# Fitting a two-helix binder to a Microbacterium Hsp90 activator homologue

A tryptophan stood out at this site, offering its broad ring from a loop to both helices of a 74-residue minibinder. It belonged to the target, the Activator of Hsp90 ATPase homologue 1/2-like C-terminal domain-containing protein from Microbacterium. Nothing was measured: all structures and effects on binding were predicted by a model.

Target sequence: MSITSPVIEKHPSGYRLVYEDVYATGIRDLWQAITDRDRIARWMVDLTGDLRLSGTWSVVAEGDAPPWAAGTITACEAPRSFTTTWHAIEEEPTELVVTLEEVEGGTRMRLVHTGIRSIFYGAGWQTYLERLQAHLAGQPFAQDWDARFAELSPEYEERFGAL

Starting binder: MTKEKKEKLIKYAKLYILAQEGLDILNKKFEKMISNTKDDEELEELKERRSSESGFYSFIKPLIIEMIEKVLNE

In silico complex, binder last:
Amino acid sequence: MSITSPVIEKHPSGYRLVYEDVYATGIRDLWQAITDRDRIARWMVDLTGDLRLSGTWSVVAEGDAPPWAAGTITACEAPRSFTTTWHAIEEEPTELVVTLEEVEGGTRMRLVHTGIRSIFYGAGWQTYLERLQAHLAGQPFAQDWDARFAELSPEYEERFGAL
Amino acid sequence: MTKEKKEKLIKYAKLYILAQEGLDILNKKFEKMISNTKDDEELEELKERRSSESGFYSFIKPLIIEMIEKVLNE
């Protein structure tokens, strides 16, 4: 349906974001949607590399642009959880933990991004997670990424500013 | 302004230019794929993929501006 308002809190190394929602699909389908390159590219971004334990990945870049983000899979227990470092260009490395649990009505996914220092991750993650919901439902995206990101940004600016 | 500050600002300005150039190339790549595709379902998938992938570039650009602002406010 919609993305539940995340928990946003201070952390010794920046901020911590927690998104938690039930997705109307089975655990193995959701696992594939968040770990398979071709699936990820449909709702988020094209990646290259190895998305298995100890593998490294990076966002595919165009022309002379550098890879804008990269990481290493540091834990993986399919189809229930993975942990990856997340290193956006010119930022300090951060950590992303995703866990899946079978529940009534579908699969609960908890996404925890720790050590972020930019407020843009709040509106950014919500925009992509709404696209994940649409992808899983076989529905078109409701609006362009930029439009949704801009629409959400004032709320996240206020929430991050209050901390 | 220190030499270190100037070097960071120049570096971030160059990164911003590279992000915009990469976004332009990404958009041209998808425009070509879309123009070569006649199946309606495949066309919609390509447009959605372009929107999602270009969104990551749109995310990076304001991040680079934030880095510049932090250097200026040190």

The binder's first helix lay along target Glu62, Trp68 and Glu90. Its second helix set Phe56 against target Val45, Val59 and Trp68, and Phe59 against target Phe120 and Tyr121. Each candidate carried binder mutations and was compared with its parent, the best design up to that point.

## Ile25 to Glu and Ser52 to Glu

Due to Ile25 to Glu and Ser52 to Glu, the predicted interaction was badly undermined. Ile25 had rested against target Glu62, so Glu25 brought like charges together, although it hydrogen-bonded to the backbone of target Gly63. Glu52 reached target Arg42, Trp43 and Phe141 but gave up serine's hydrogen bonds to target Tyr128 and Arg131. Either change could have been costly.

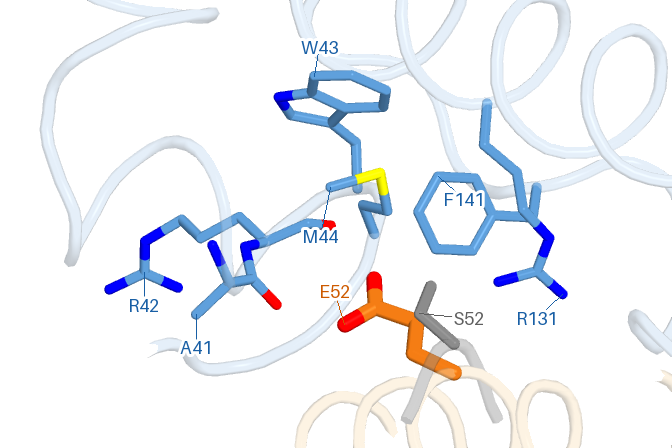
Ser52 to Glu near target Arg42, Trp43 and Arg131, with the old side chain gray, the new one orange and target residues blue. Throughout, dashed lines are the polar contacts of just the one model drawn; only those that persist from model to model count as bonds in the text.

## Ser52 to Tyr and Phe56 to Tyr

With Ser52 to Tyr and Phe56 to Tyr, the binder's modelled hold loosened greatly. Tyr56 kept phenylalanine's contacts, though its hydroxyl may have suited those nonpolar neighbours poorly. Tyr52 lay against target Ala41, Arg42 and Phe141, again without serine's hydrogen bonds.

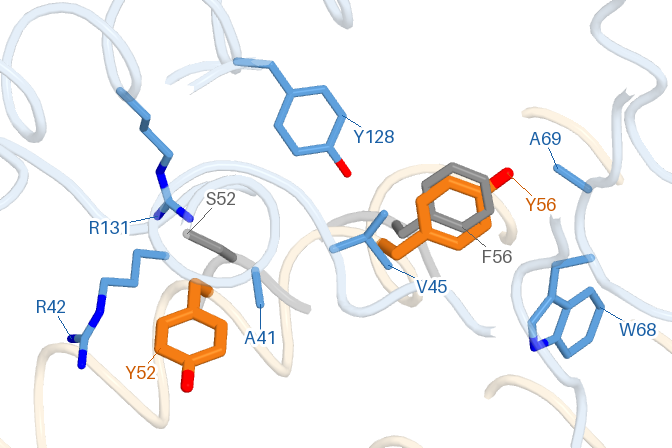
Ser52 to Tyr and Phe56 to Tyr among target Arg42, Val45 and Trp68.

## Glu48 to Asn and Met67 to Lys

The candidate with Glu48 to Asn and Met67 to Lys was predicted to bind more tightly than its parent. Lys67 kept methionine's packing against target Glu90 and added a hydrogen bond to its backbone, placing a positive charge by an acidic loop. Asn48 retained only packing against target Phe141. Their contributions were not separated, and both were carried forward.

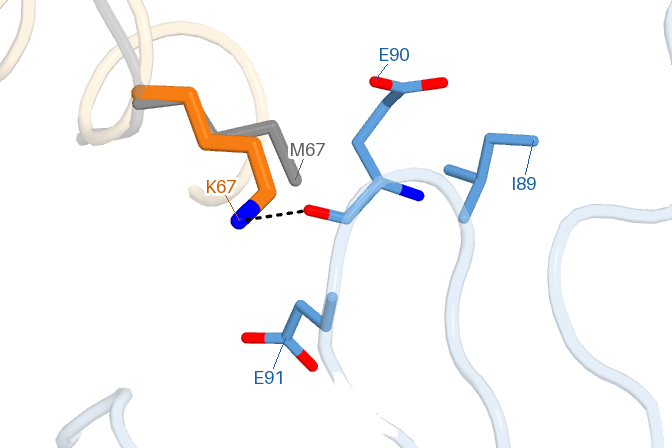
Met67 to Lys beside target Ile89, Glu90 and Glu91.

## Gly55 to Phe and Ser58 to Met

Much weaker binding was computed for Gly55 to Phe with Ser58 to Met. Phe55 pressed against target Tyr128 and Trp145, which glycine had only grazed, and binder Phe56 lost its backbone hydrogen bond to that tyrosine. Met58 forfeited serine's hydrogen bond to target Asp146. The added bulk may have kept the second helix from seating closely.

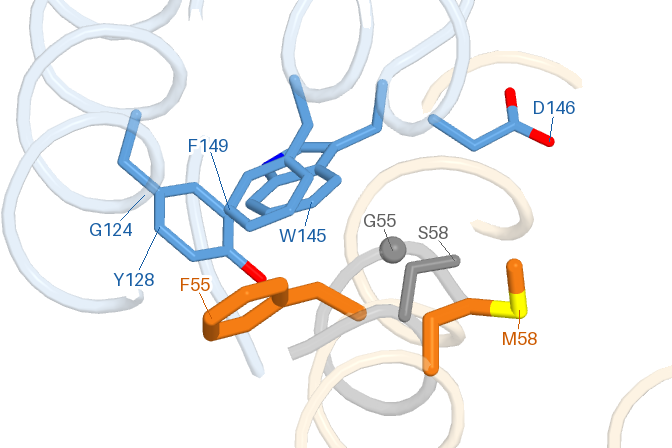
Gly55 to Phe and Ser58 to Met near target Tyr128, Trp145 and Asp146.

## Ser51 to Asp and Ser52 to Asn

Due to Ser51 to Asp and Ser52 to Asn, the modelled interaction was reinforced. Asp51 turned a hydrogen bond with target Arg131 into a salt bridge, despite the nearby target Asp144. Unlike glutamate or tyrosine, Asn52 preserved the bonds to target Tyr128 and Arg131, and it added one to the backbone of target Arg42. A compact amide, able to donate and accept, seemed to fit here. This candidate became the parent.

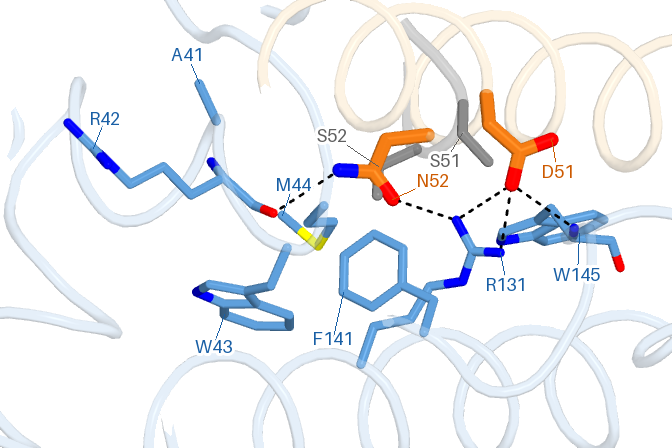
Ser51 to Asp and Ser52 to Asn near target Arg42, Arg131 and Trp145.

## Leu18 to Arg and Glu53 to Thr

With Leu18 to Arg and Glu53 to Thr, the predicted hold loosened. In the first helix, Arg18 exchanged packing against target Asp64 and Ala65 for contacts that included a salt bridge with target Glu62. Thr53 lost glutamate's contact with target Val45 and its hydrogen bond to the backbone of target Asp46, which perhaps outweighed the gain.

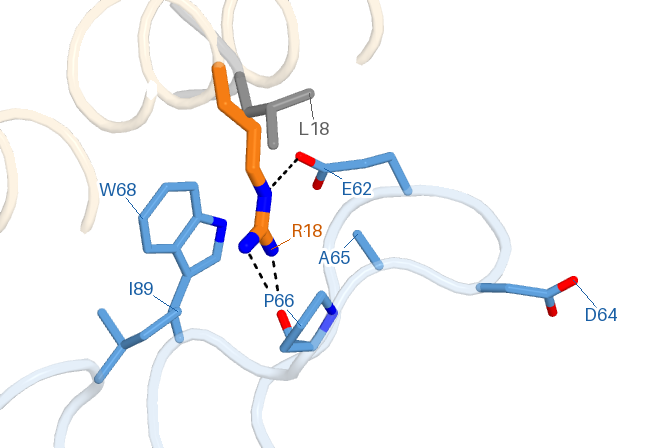
Leu18 to Arg beside target Glu62, Pro66 and Trp68.

## Ala19 to Pro and Phe56 to Leu

The candidate with Ala19 to Pro and Phe56 to Leu was expected to bind far less tightly than its parent. It could not be placed reliably, so its contacts were unknown. Proline might have bent the first helix where alanine met target Trp68, and leucine might have underfilled the space by target Val45 and Val59.

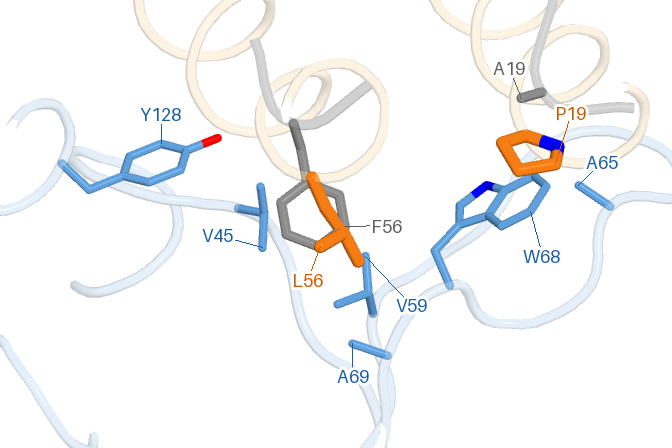
Ala19 to Pro and Phe56 to Leu, laid onto the parent's pose, near target Val45, Val59 and Trp68.

## Leu15 to Tyr and Asp51 to Leu

Weaker binding was computed for Leu15 to Tyr with Asp51 to Leu. Tyr15 extended leucine's packing to target Trp68 and Ile89. Leu51, however, lost the salt bridge to target Arg131 and the hydrogen bond to the backbone of target Trp145, plausibly the greater effect.

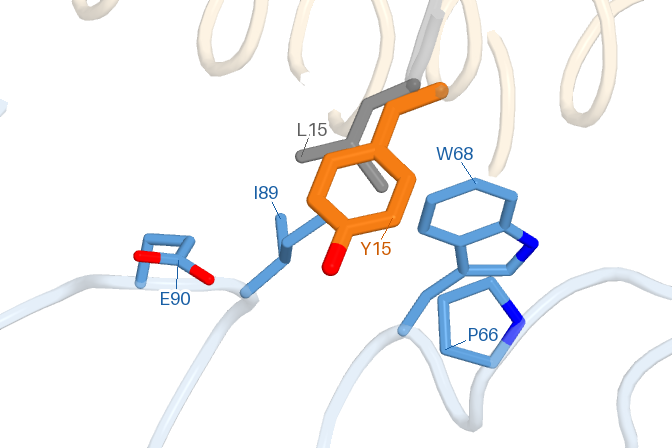
Leu15 to Tyr among target Pro66, Trp68, Ile89 and Glu90.

## Leu26 to His and Phe56 to Leu

Due to Leu26 to His and Phe56 to Leu, the predicted interaction was severely undermined. No trustworthy arrangement emerged. Leu26 had leaned on target Glu62, and Phe56 on the target's valine patch. A second setback involving Leu56 suggested that the aromatic ring mattered, though that mutation was never made alone.

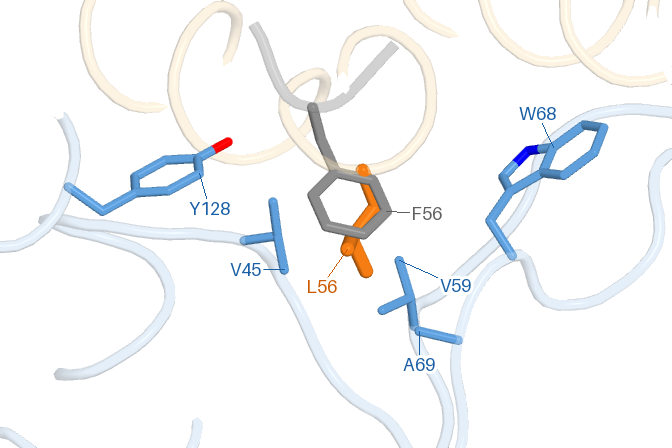
Phe56 to Leu, overlaid on the parent's pose, near target Val45, Val59 and Tyr128.

## Ile25 to Lys and Asp51 to Ser

With Ile25 to Lys and Asp51 to Ser, the modelled hold was essentially unchanged, and the parent stayed. Position 25 shifted its packing from target Glu62 to Gly63. Ser51 still hydrogen-bonded to target Arg131, so a polar contact may have sufficed there, unless lysine masked a loss.

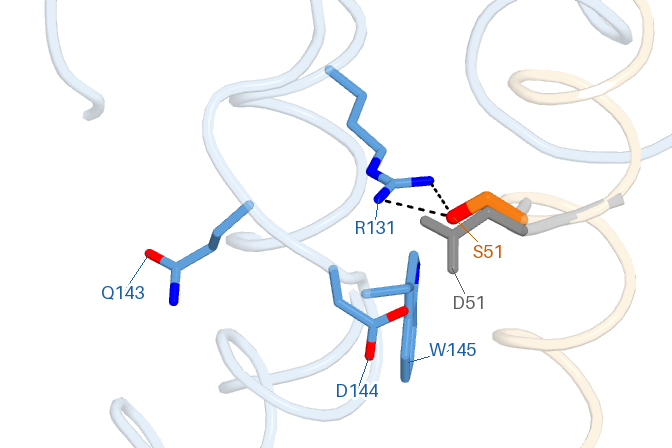
Asp51 to Ser beside target Arg131, Asp144 and Trp145.

## Leu26 to Asn and Glu53 to Leu

The candidate with Leu26 to Asn and Glu53 to Leu was predicted to bind less tightly than its parent. Asn26 scarcely reached target Glu62, while Leu53 withdrew from target Val45 and lost the bond to the backbone of target Asp46. A new salt bridge from binder Arg49 to that aspartate apparently did not compensate.

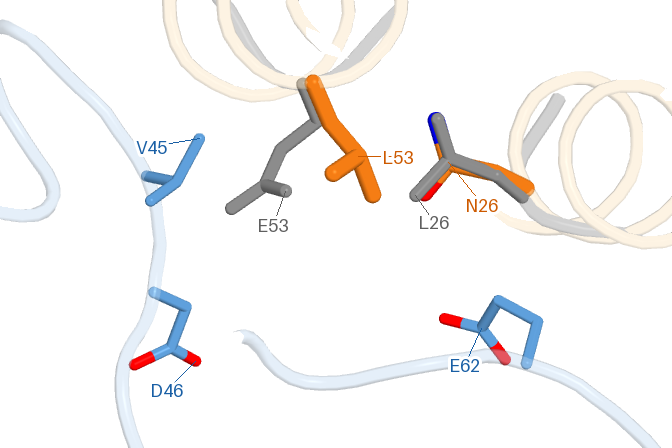
Leu26 to Asn and Glu53 to Leu near target Val45, Asp46 and Glu62.

## Leu18 to Ser and Glu66 to Arg

Roughly unaltered binding was computed for Leu18 to Ser with Glu66 to Arg, and neither was kept. Ser18 only brushed the loop that leucine had rested on. Arg66 stayed against target Phe120 but lost the hydrogen bond to target Ser118, which therefore seemed dispensable.

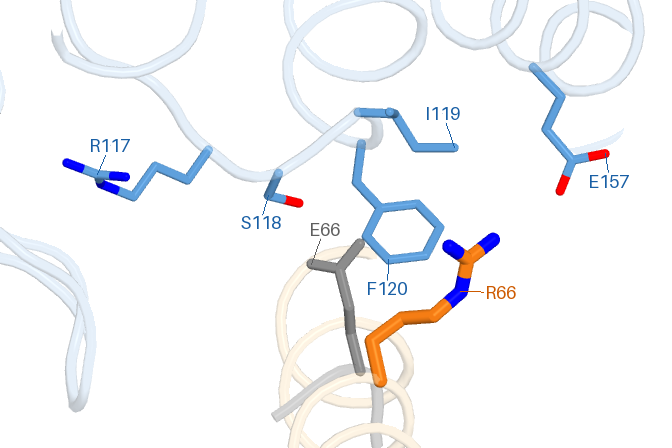
Glu66 to Arg beside target Ser118 and Phe120.

## Ser58 to Thr and Pro62 to Asn

Due to Ser58 to Thr and Pro62 to Asn, the predicted interaction was reinforced. Thr58 kept the hydrogen bond to target Asp146 and, with its extra methyl, extended its packing beyond target Trp145 to Asp146 and Phe149. Asn62 met target Phe120 as proline had, and its backbone NH may have steadied the second helix. Both mutations entered the parent.

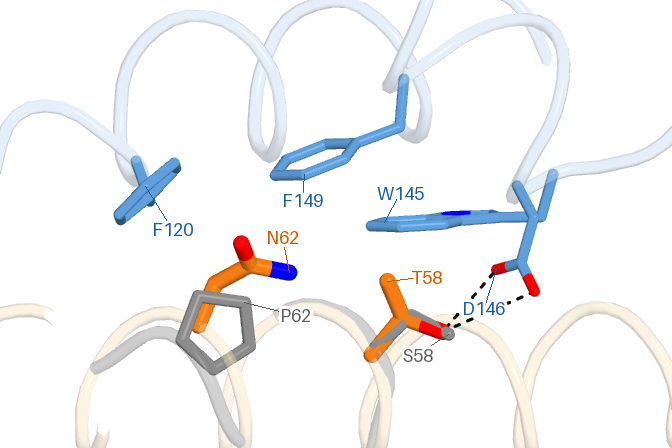
Ser58 to Thr and Pro62 to Asn near target Phe120, Asp146 and Phe149.

## Asn52 to Asp and Lys70 to Pro

With Asn52 to Asp and Lys70 to Pro, the expected hold loosened sharply. The model found no dependable placement. Aspartate lacked the amide donor that had probably bonded to the backbone of target Arg42. Proline could not copy lysine's bond to the backbone of target Arg117, and may have disturbed the helix.

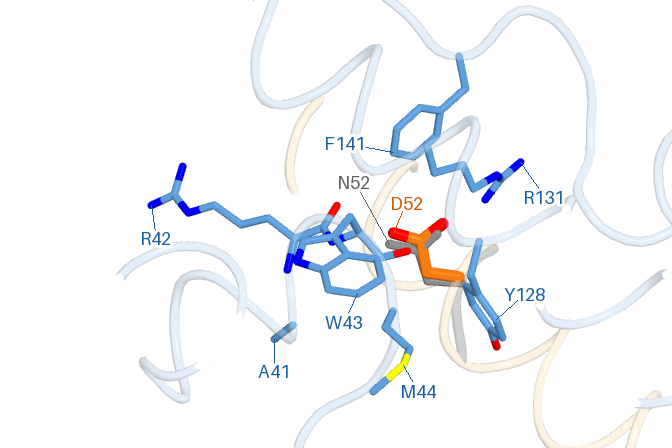
Asn52 to Asp, laid onto the parent's pose, near target Arg42, Tyr128 and Arg131.

## Glu53 to Phe and Lys70 to Arg

The candidate with Glu53 to Phe and Lys70 to Arg was predicted to bind about as tightly as its parent, which stayed. Arg70 preserved the bond to the backbone of target Arg117. Phe53 lost glutamate's hydrogen bond but spread across target Val45, Asp46, Val59 and Val60, perhaps compensating as threonine and leucine had not.

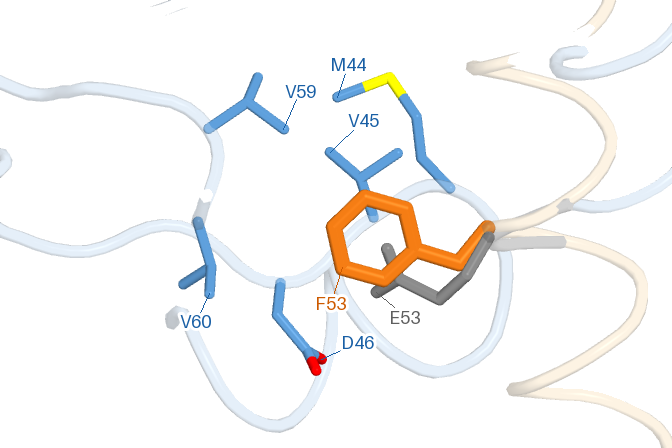
Glu53 to Phe among target Val45, Asp46, Val59 and Val60.

## Leu18 to Phe and Ile25 to Met

Much the same binding was computed for Leu18 to Phe with Ile25 to Met. Phe18 touched target Ala65 in place of Trp68, and Met25 reached target Gly63 as well as Glu62. These first-helix positions appeared to tolerate other nonpolar shapes, but neither mutation was retained.

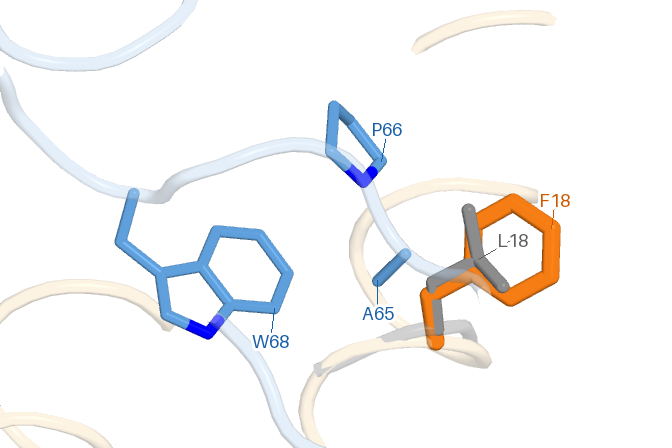
Leu18 to Phe beside target Ala65, Pro66 and Trp68.

## Asp51 to Phe and Phe59 to Glu

Due to Asp51 to Phe and Phe59 to Glu, the modelled interaction was greatly undermined. The complex was too uncertain to interpret. Judging from the parent, Phe51 removed a polar partner of target Arg131, while Glu59 put a charge where a ring had met target Phe120 and Tyr121.

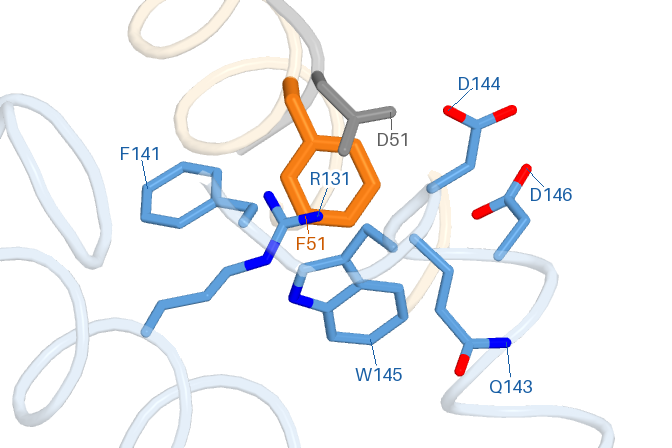
Asp51 to Phe, overlaid on the parent's pose, near target Arg131, Asp144 and Trp145.

## Gly55 to Ile and Thr58 to Pro

With Gly55 to Ile and Thr58 to Pro, the predicted hold loosened drastically. No credible binding geometry remained. Branched isoleucine probably crowded target Tyr128 and Trp145, while proline removed the hydroxyl facing target Asp146 and risked kinking the helix.

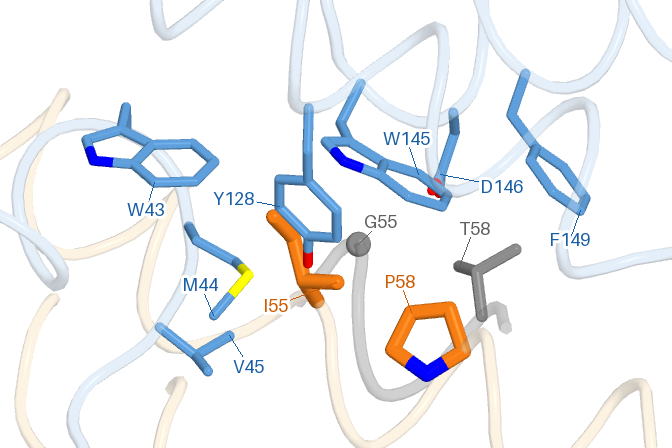
Gly55 to Ile and Thr58 to Pro, laid onto the parent's pose, near target Tyr128, Trp145 and Asp146.

## Asp51 to Glu and Asn62 to Phe

The candidate with Asp51 to Glu and Asn62 to Phe was expected to bind about as tightly as its parent, and was not adopted. Glu51 maintained the salt bridge to target Arg131. Phe62 touched target Phe149 in addition to Phe120; the contacts did not explain why this brought no gain.

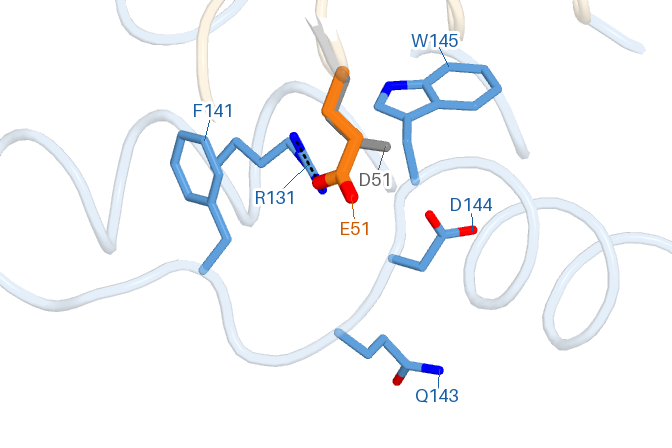
Asp51 to Glu beside target Arg131, Asp144 and Trp145.

## The final design and what the target favored

The best design combined Glu48 to Asn, Ser51 to Asp, Ser52 to Asn, Ser58 to Thr, Pro62 to Asn and Met67 to Lys. It was predicted to bind far better than the start, with a confidently modelled interface.

Final binder: MTKEKKEKLIKYAKLYILAQEGLDILNKKFEKMISNTKDDEELEELKNRRDNESGFYTFIKNLIIEKIEKVLNE

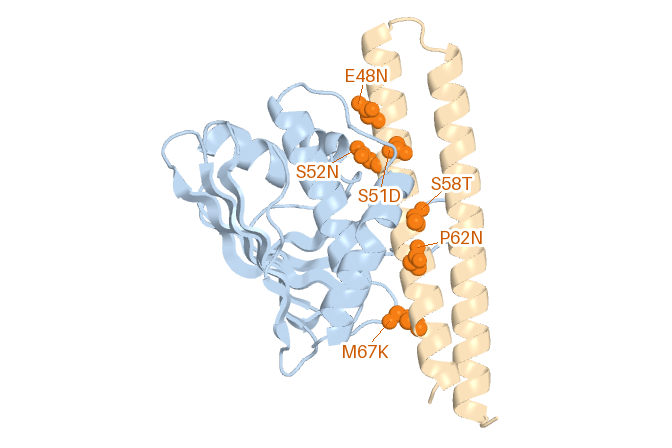
The final complex, with the target pale blue, the binder pale orange and side chains that differ from the start as orange spheres.

Because mutations came in pairs, the preferences of single positions remained inferences. The predictions favored an interface carried mainly by the second helix, with Phe56 against target Val45, Val59 and Trp68, and Phe59 against target Phe120 and Tyr121. Around these rings, they favored a polar or acidic partner for target Arg131 at binder position 51, a compact amide at 52, glycine at 55 and a small hydroxyl-bearing residue at 58. Position 53 accepted either a hydrogen-bonding glutamate or a broadly packing ring, and lysine at 67 suited target Glu90 and Glu91.

Binder positions 18, 25 and 66 allowed more variety. The predictions disfavored candidates with an acid at 25, 52 or 59, bulk at 52 or 55, a nonpolar residue at 51, leucine at 56, or a new proline in either helix.